Editing a minibinder against a bacterial HTH cro/C1-type protein

The target was a bacterial protein containing a cro/C1-type helix-turn-helix (HTH) domain, and the sequence used may represent just one domain of it.

Target sequence: MKNKLQQFREILGLTQEQLGKLVGVSRQAINAIETEKFEPYIWLAYEIAKVFRSNIEEVFLFEESERKSRSEQSRGVI

The 92-residue starting minibinder: GEEEALLRRFERALKTGSDETLERLFQAFERRHDRAFRRFFGKRFSVAEFYLDPEIRKEALKSPEFREFLRLHRAFNEVRIAYLERQAALKQ

Predicted starting complex, target first:
Amino acid sequence: MKNKLQQFREILGLTQEQLGKLVGVSRQAINAIETEKFEPYIWLAYEIAKVFRSNIEEVFLFEESERKSRSEQSRGVI
Amino acid sequence: GEEEALLRRFERALKTGSDETLERLFQAFERRHDRAFRRFFGKRFSVAEFYLDPEIRKEALKSPEFREFLRLHRAFNEVRIAYLERQAALKQ
Repeated sequence: MKNKLQQFREILGLTQEQLGKLVGVSRQAINAIETEKFEPYIWLAYEIAKVFRSNIEEVFLFEESERKSRSEQSRGVI
Repeated sequence: GEEEALLRRFERALKTGSDETLERLFQAFERRHDRAFRRFFGKRFSVAEFYLDPEIRKEALKSPEFREFLRLHRAFNEVRIAYLERQAALKQ
């Protein structure tokens, strides 16, 4: 799963270990998420987003929606 | 300001304070930090814009008040970690 977790974490000056402590997982789990080796369950993604006071979809990029605008997808003329 | 004073009180309470004192100070810090957060975000730019748009981040960082807020936000995360570690140590 594509994500901006490393960018968000580094802007706050948090290490992977510190973020792991804040959300109750290991440093290795944070690293696996950042390197796209592991997809977090929704509860973990939610807790991570709360650290940044952000929405899940702003930190974690769902494949389909990240590449296209909703107006292009909808063709809302109809 | 008041956030810095709360941070210093919390740091002292980590050394000598009761768990009840720590919890009260932590909650007070969370409330003030949340108010400061809403003051900066939601009027000029969103949180996501700050994280994802380097030009918005650069412009926001020109404000001494915003730089101080961001410093306190980082300090708050360290305080939260210290609090969680103390709670874990109490459980053994």

The site on the target combined hydrophobic residues (F8, I11, L12, L14, L22, V51, F52) with polar and charged ones (K4, Q7, Q18, K21, R53, S54, E58). The binder met it mainly with helices 2, 3 and 5. Every structure and every effect on binding described here came from a prediction model, and none was measured. Each candidate was built from the best design so far, called the reference, and compared with it.

The first candidate was R80V, in binder helix 5, where the arginine lay against target L22. It was predicted to destabilize the complex, and the model could not place the binder with confidence. Valine is hydrophobic but short, so it may have lacked the reach of arginine's long aliphatic stem.

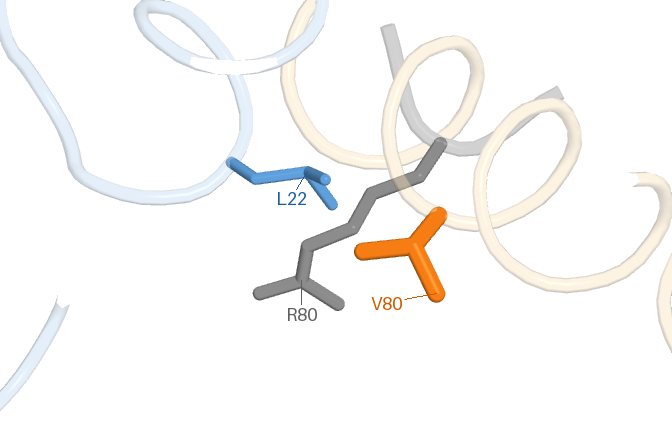
R80V beside target L22, with the old side chain in gray, the new one in orange and target residues in blue. These views use one predicted model apiece and draw its polar contacts as dashes; the discussion ignores those that don't recur across predictions.

R74M replaced a helix 5 arginine that touched target L12 and hydrogen-bonded to the backbone of target I11 and L12. The edit was predicted to be harmless but no help, and the reference stayed. Methionine kept the L12 contact without either hydrogen bond, which suggested that those bonds contributed little.

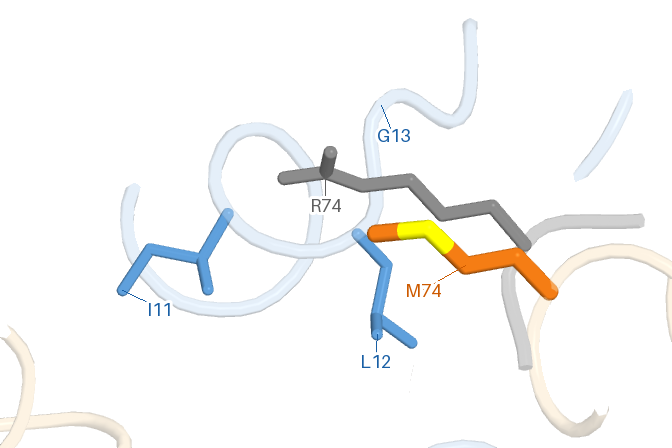
R74M with target I11, L12 and G13.

In helix 3, L52I changed a leucine that rested on target K4 and F8. The calculation was about indifferent to it, so it was not kept. Isoleucine only grazed K4 and no longer reached F8. A hydrophobic side chain of the same size apparently sufficed, even with less direct contact.

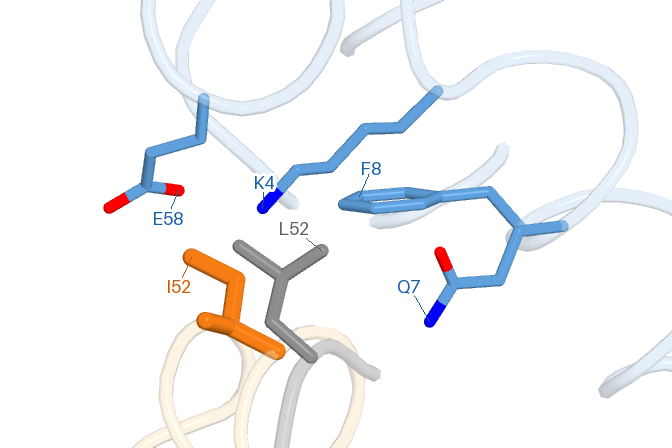
L52I with target K4, Q7, F8 and E58.

E85K reversed the charge of a helix 5 glutamate that lay against target K21 and formed a salt bridge with it. This was computed to be unfavorable, and no reliable binding arrangement emerged. The likely cause was that an attraction had become a repulsion between two lysines.

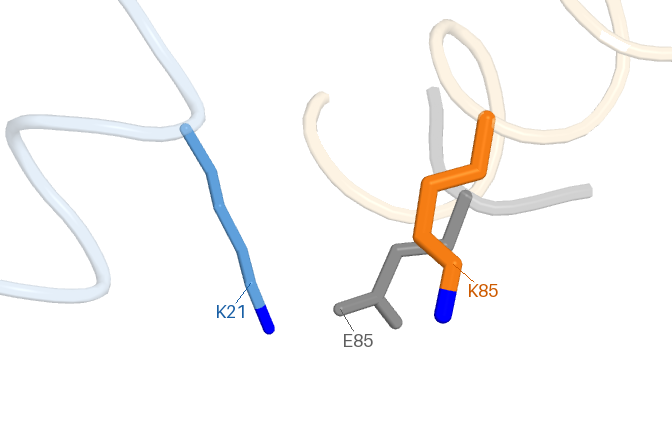
E85K beside target K21.

Y51H/R57K came next. Binder Y51, in helix 3, sat among target F8, I11, L12 and F52 and made a backbone hydrogen bond with Q7, while R57 in helix 4 touched target I11. The calculation disfavored the pair and left the binder's position uncertain. A more polar ring may have suited this oily patch poorly, but the lysine could also have been responsible.

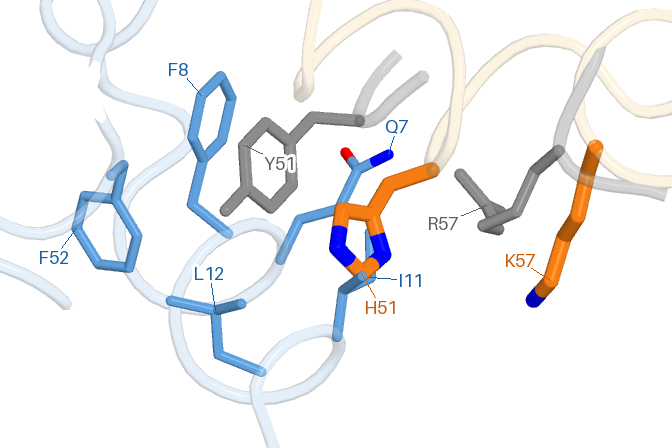
Y51H/R57K laid onto the earlier design's pose, with target Q7, F8, I11, L12 and F52.

Y51I/H73N changed the same tyrosine along with a helix 5 histidine that leaned on target L12. The pair was predicted to stabilize the complex greatly and became the reference. I51 kept the backbone hydrogen bond and contacted target Q7, F8, I11 and L12, though not F52, while N73 only brushed L12. Binder A48 gained contact with target F8, and binder R74 lost its contacts with I11 and L12. A compact side chain at 51 may have let helix 3 settle closer to F8, although this candidate could not separate the two edits.

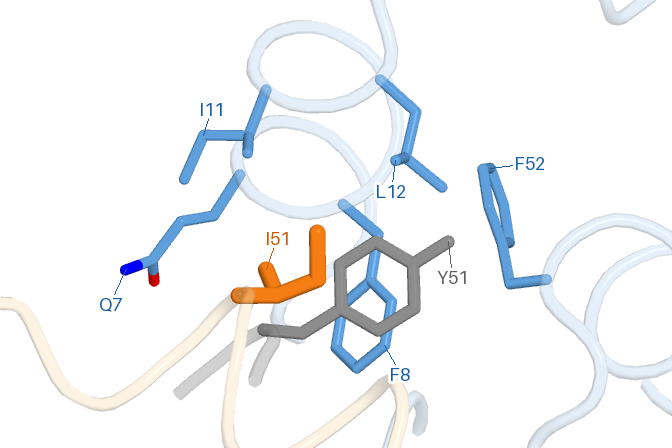
Y51I with target Q7, F8, I11, L12 and F52.

E30F/F66W altered positions in helices 2 and 5, neither of which had a lasting contact with the target. The result was computed to be favorable, and both edits were carried forward. W66 reached target I11 and L12, while F30 lightly touched target R53. Binder V47 also met target F8, and N73 hydrogen-bonded to the backbone of L12. The larger tryptophan ring plausibly extended the hydrophobic interface, but its share of the gain was not isolated.

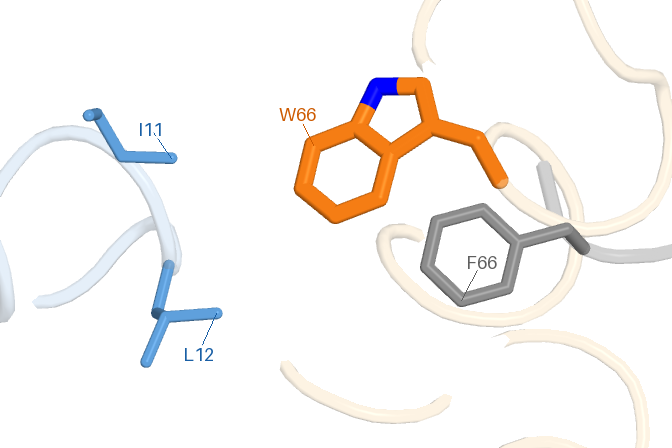
F66W with target I11 and L12.

I81V trimmed a helix 5 isoleucine that contacted target Q18, K21 and L22. The edit was predicted to be harmful. Valine touched the same three residues, and binder R74 even picked up target G13, so the contacts did not explain the result. One fewer carbon may simply have meant a looser fit.

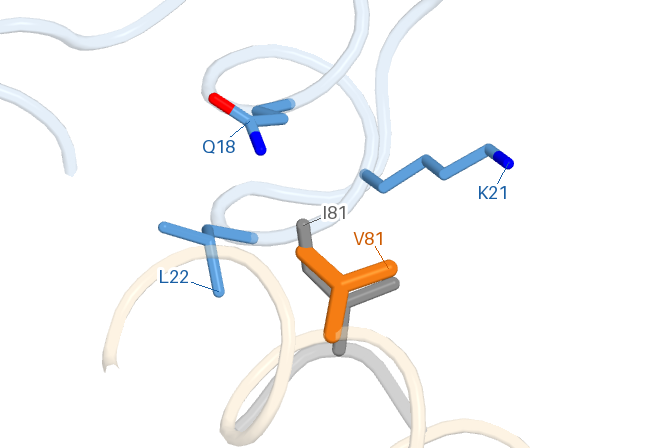
I81V with target Q18, K21 and L22.

L52N put an amide in place of the leucine on target K4 and F8, and the calculation disfavored it. Asparagine touched and hydrogen-bonded to K4 but left F8. Binder I51 lost target L12, while binder F69 gained it. Since isoleucine had also left F8 without a penalty, the probable cost was lost hydrophobic character, which the new hydrogen bond did not repay.

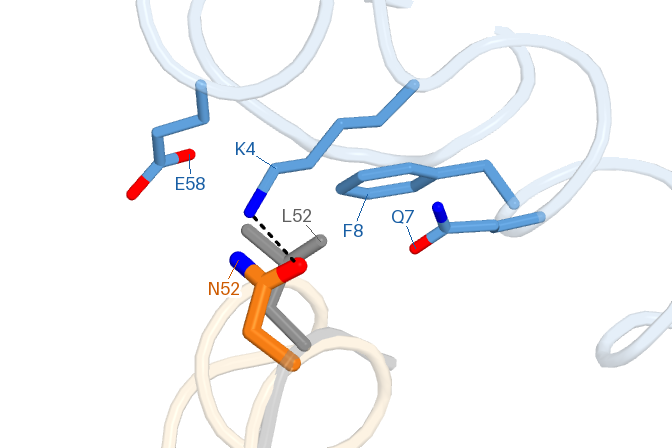
L52N with target K4, Q7, F8 and E58.

I51M/N77F changed the isoleucine on target Q7, F8, I11 and L12, plus a helix 5 asparagine touching target L14. This candidate was predicted to destabilize the complex severely. M51 still contacted F8, I11 and L12, and F77 spread across target L14, L22 and V51, but binder V47 and A48 both lost F8. Either longer side chain could have pushed helix 3 out of position, so the added hydrophobic contact at 77 was no guarantee of a better fit.

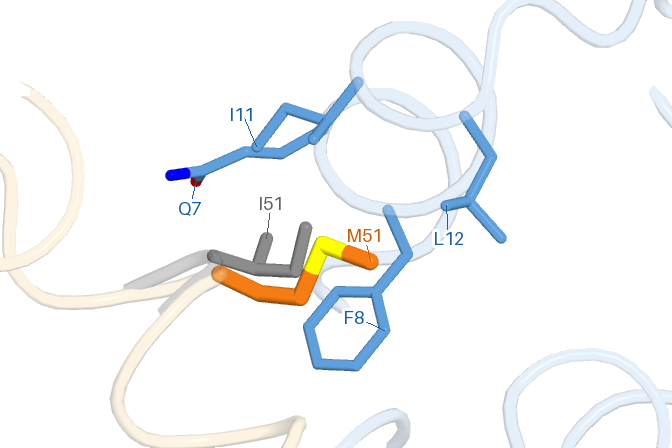
I51M with target Q7, F8, I11 and L12.

In D34R/W66Y, the helix 2 aspartate had been salt-bridged to target R53, and the tryptophan had covered target I11 and L12. The pair was computed to be strongly unfavorable, with no trustworthy model of the complex. An arginine facing R53 probably caused repulsion, and the smaller, more polar tyrosine may have added to the loss.

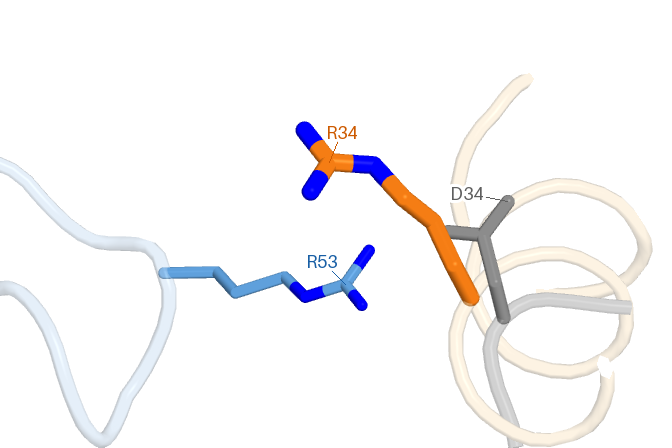
D34R laid onto the earlier design's pose, beside target R53.

R8K/I51Y paired an edit at a helix 1 arginine, which made no regular target contact, with a return to tyrosine at the position touching target Q7, F8, I11 and L12. The calculation heavily disfavored it. Binder K8 also stayed clear of the target. Y51 regained target F52, but binder V47 and A48 lost target F8, and N73 lost its hydrogen bond to L12. Because the other edit was conservative and outside the interface, the tyrosine was the likely cause. As with methionine, a longer residue at 51 seemed to keep its neighbors off F8.

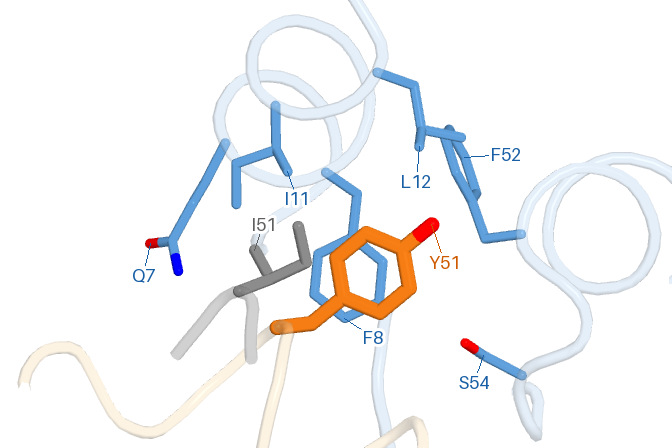
I51Y with target Q7, F8, I11, L12, F52 and S54.

I81L/E85G changed both the isoleucine on target Q18, K21 and L22 and the glutamate paired with K21. It was predicted to be very harmful. L81 retained Q18 and L22, but neither new residue held K21. Binder W66 lost target I11, F69 gained L12, and binder R38 came near the like-charged target R53. Letting go of K21 was a plausible cause, and glycine may also have weakened the helix.

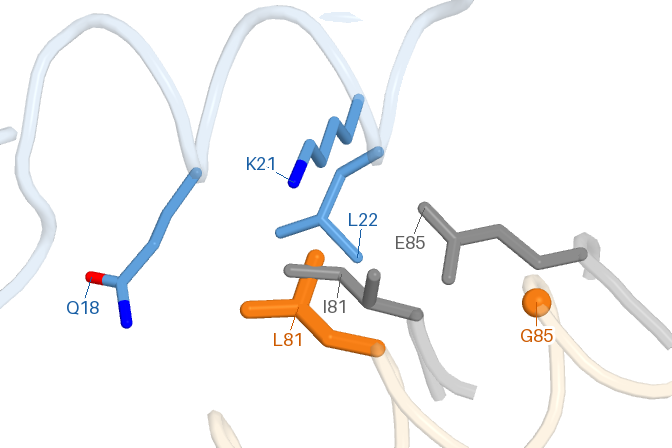
I81L/E85G with target Q18, K21 and L22.

V47K replaced a helix 3 valine that rested against target F8. It was predicted to destabilize the complex by a wide margin, and the binder's placement became unreliable. Burying a charge beside an aromatic patch is costly, and nearby target R53 could have added repulsion.

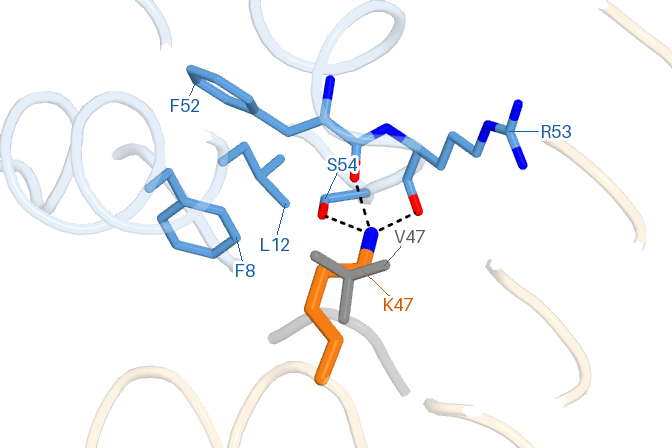
V47K with target F8, L12, F52, R53 and S54.

L52A/L84Q removed two leucines, the first on target K4 and F8 and the second, in helix 5, on target L22. The outcome was computed to be highly unfavorable. A52 only skimmed K4, and Q84 traded the L22 contact for a hydrogen bond to the backbone of K21. Binder I51 lost target L12, R57 and W66 lost I11, and R38 approached R53. New contacts to L12 from binder F69 and N77 evidently did not compensate. Removing hydrophobic bulk at two separate spots probably loosened the whole interface.

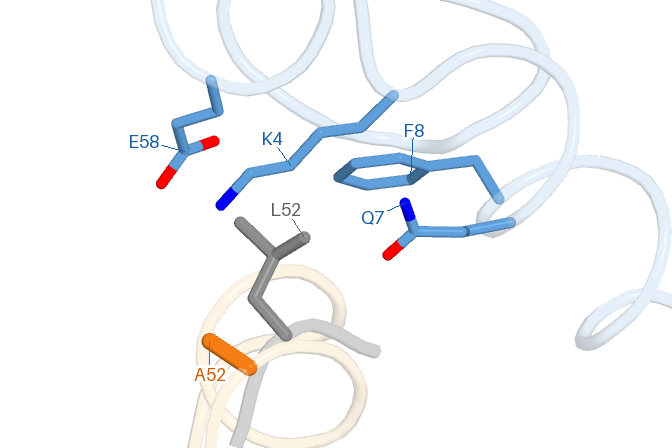
L52A with target K4, Q7, F8 and E58.

D34E lengthened the acid that formed the salt bridge with target R53. The calculation favored it, and it became the reference. Glutamate made the same salt bridge, so the contacts alone did not account for the gain. Its extra methylene may have allowed better geometry, and glutamate also generally suits a helix better than aspartate.

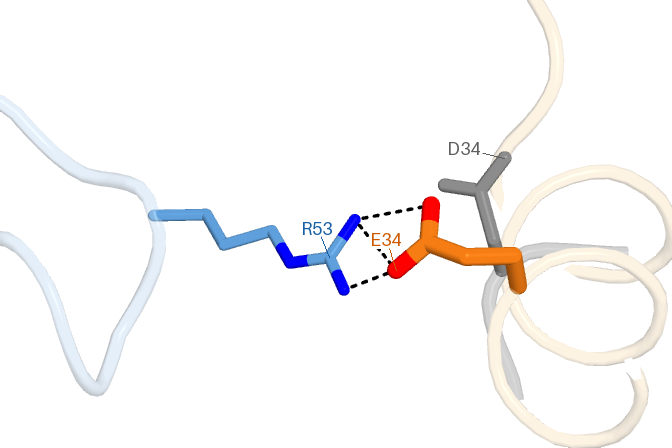
D34E beside target R53.

A48N/I81Y enlarged a helix 3 alanine touching target F8 and E58, together with the isoleucine on target Q18, K21 and L22. The pair was predicted to be severely harmful, and the model found no convincing way to dock it. Asparagine may have been too large and polar beside F8, or tyrosine too bulky at 81.

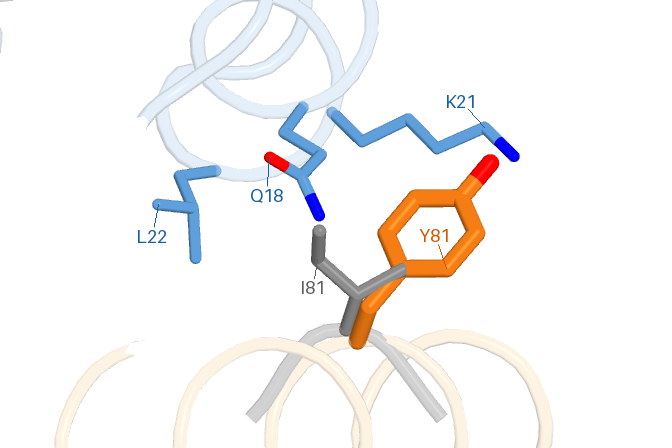
I81Y laid onto the earlier design's pose, with target Q18, K21 and L22.

F37D/L52S changed a helix 2 phenylalanine lying against target R53 and the leucine on target K4 and F8. The calculation strongly disfavored this candidate and gave no dependable structure for the complex. Aspartate could in principle pair with R53, but it gave up the broad ring surface, while serine again removed hydrophobic bulk from 52. Either loss could have been enough.

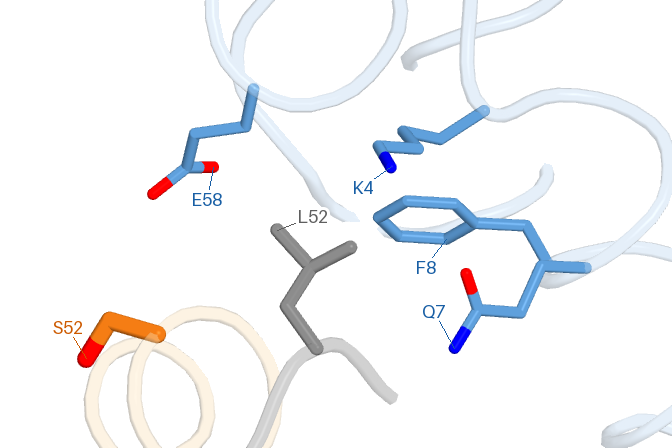
L52S laid onto the earlier design's pose, with target K4, Q7, F8 and E58.

The best design overall was the reference after D34E, which differed from the start by E30F/D34E/Y51I/F66W/H73N. It had a confidently modelled interface and was computed to be far more favorable than the starting design.

Final sequence: GEEEALLRRFERALKTGSDETLERLFQAFFRRHERAFRRFFGKRFSVAEFILDPEIRKEALKSPEWREFLRLNRAFNEVRIAYLERQAALKQ

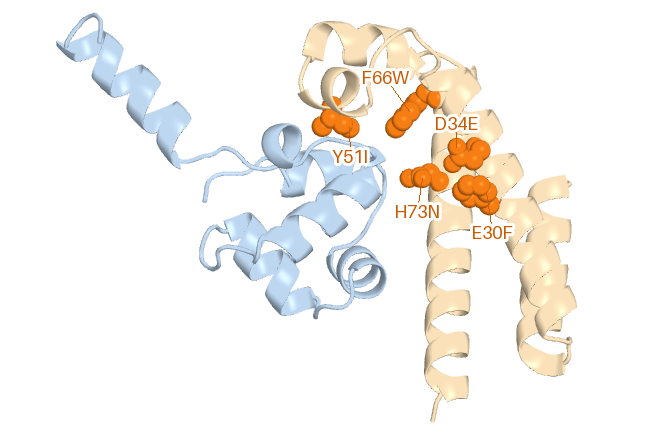
The final complex, with the target in pale blue, the binder in pale orange and the side chains that differ from the start as orange spheres.

Overall, the predictions favored a close hydrophobic fit on target F8, I11 and L12. On the binder, that meant a compact isoleucine at 51, leucine or isoleucine at 52, and small nonpolar residues at 47 and 48. F50, R57, W66 and L70 completed the cover of I11 and L12, and N73 hydrogen-bonded to the L12 backbone, though none of these was tested alone. A second patch around target L22 was served by a long side chain at binder 80, isoleucine at 81 and leucine at 84. The target's positive residues called for acids, with binder E85 facing K21, and E34, preferred over aspartate, facing R53 alongside F37.

The calculations argued against positive charges opposite K21 or R53 or beside F8, longer side chains at 51, small or polar ones at 52, and shortening 80 or 81. They also gave no reason to trade a well-fitted hydrophobic side chain for an extra hydrogen bond.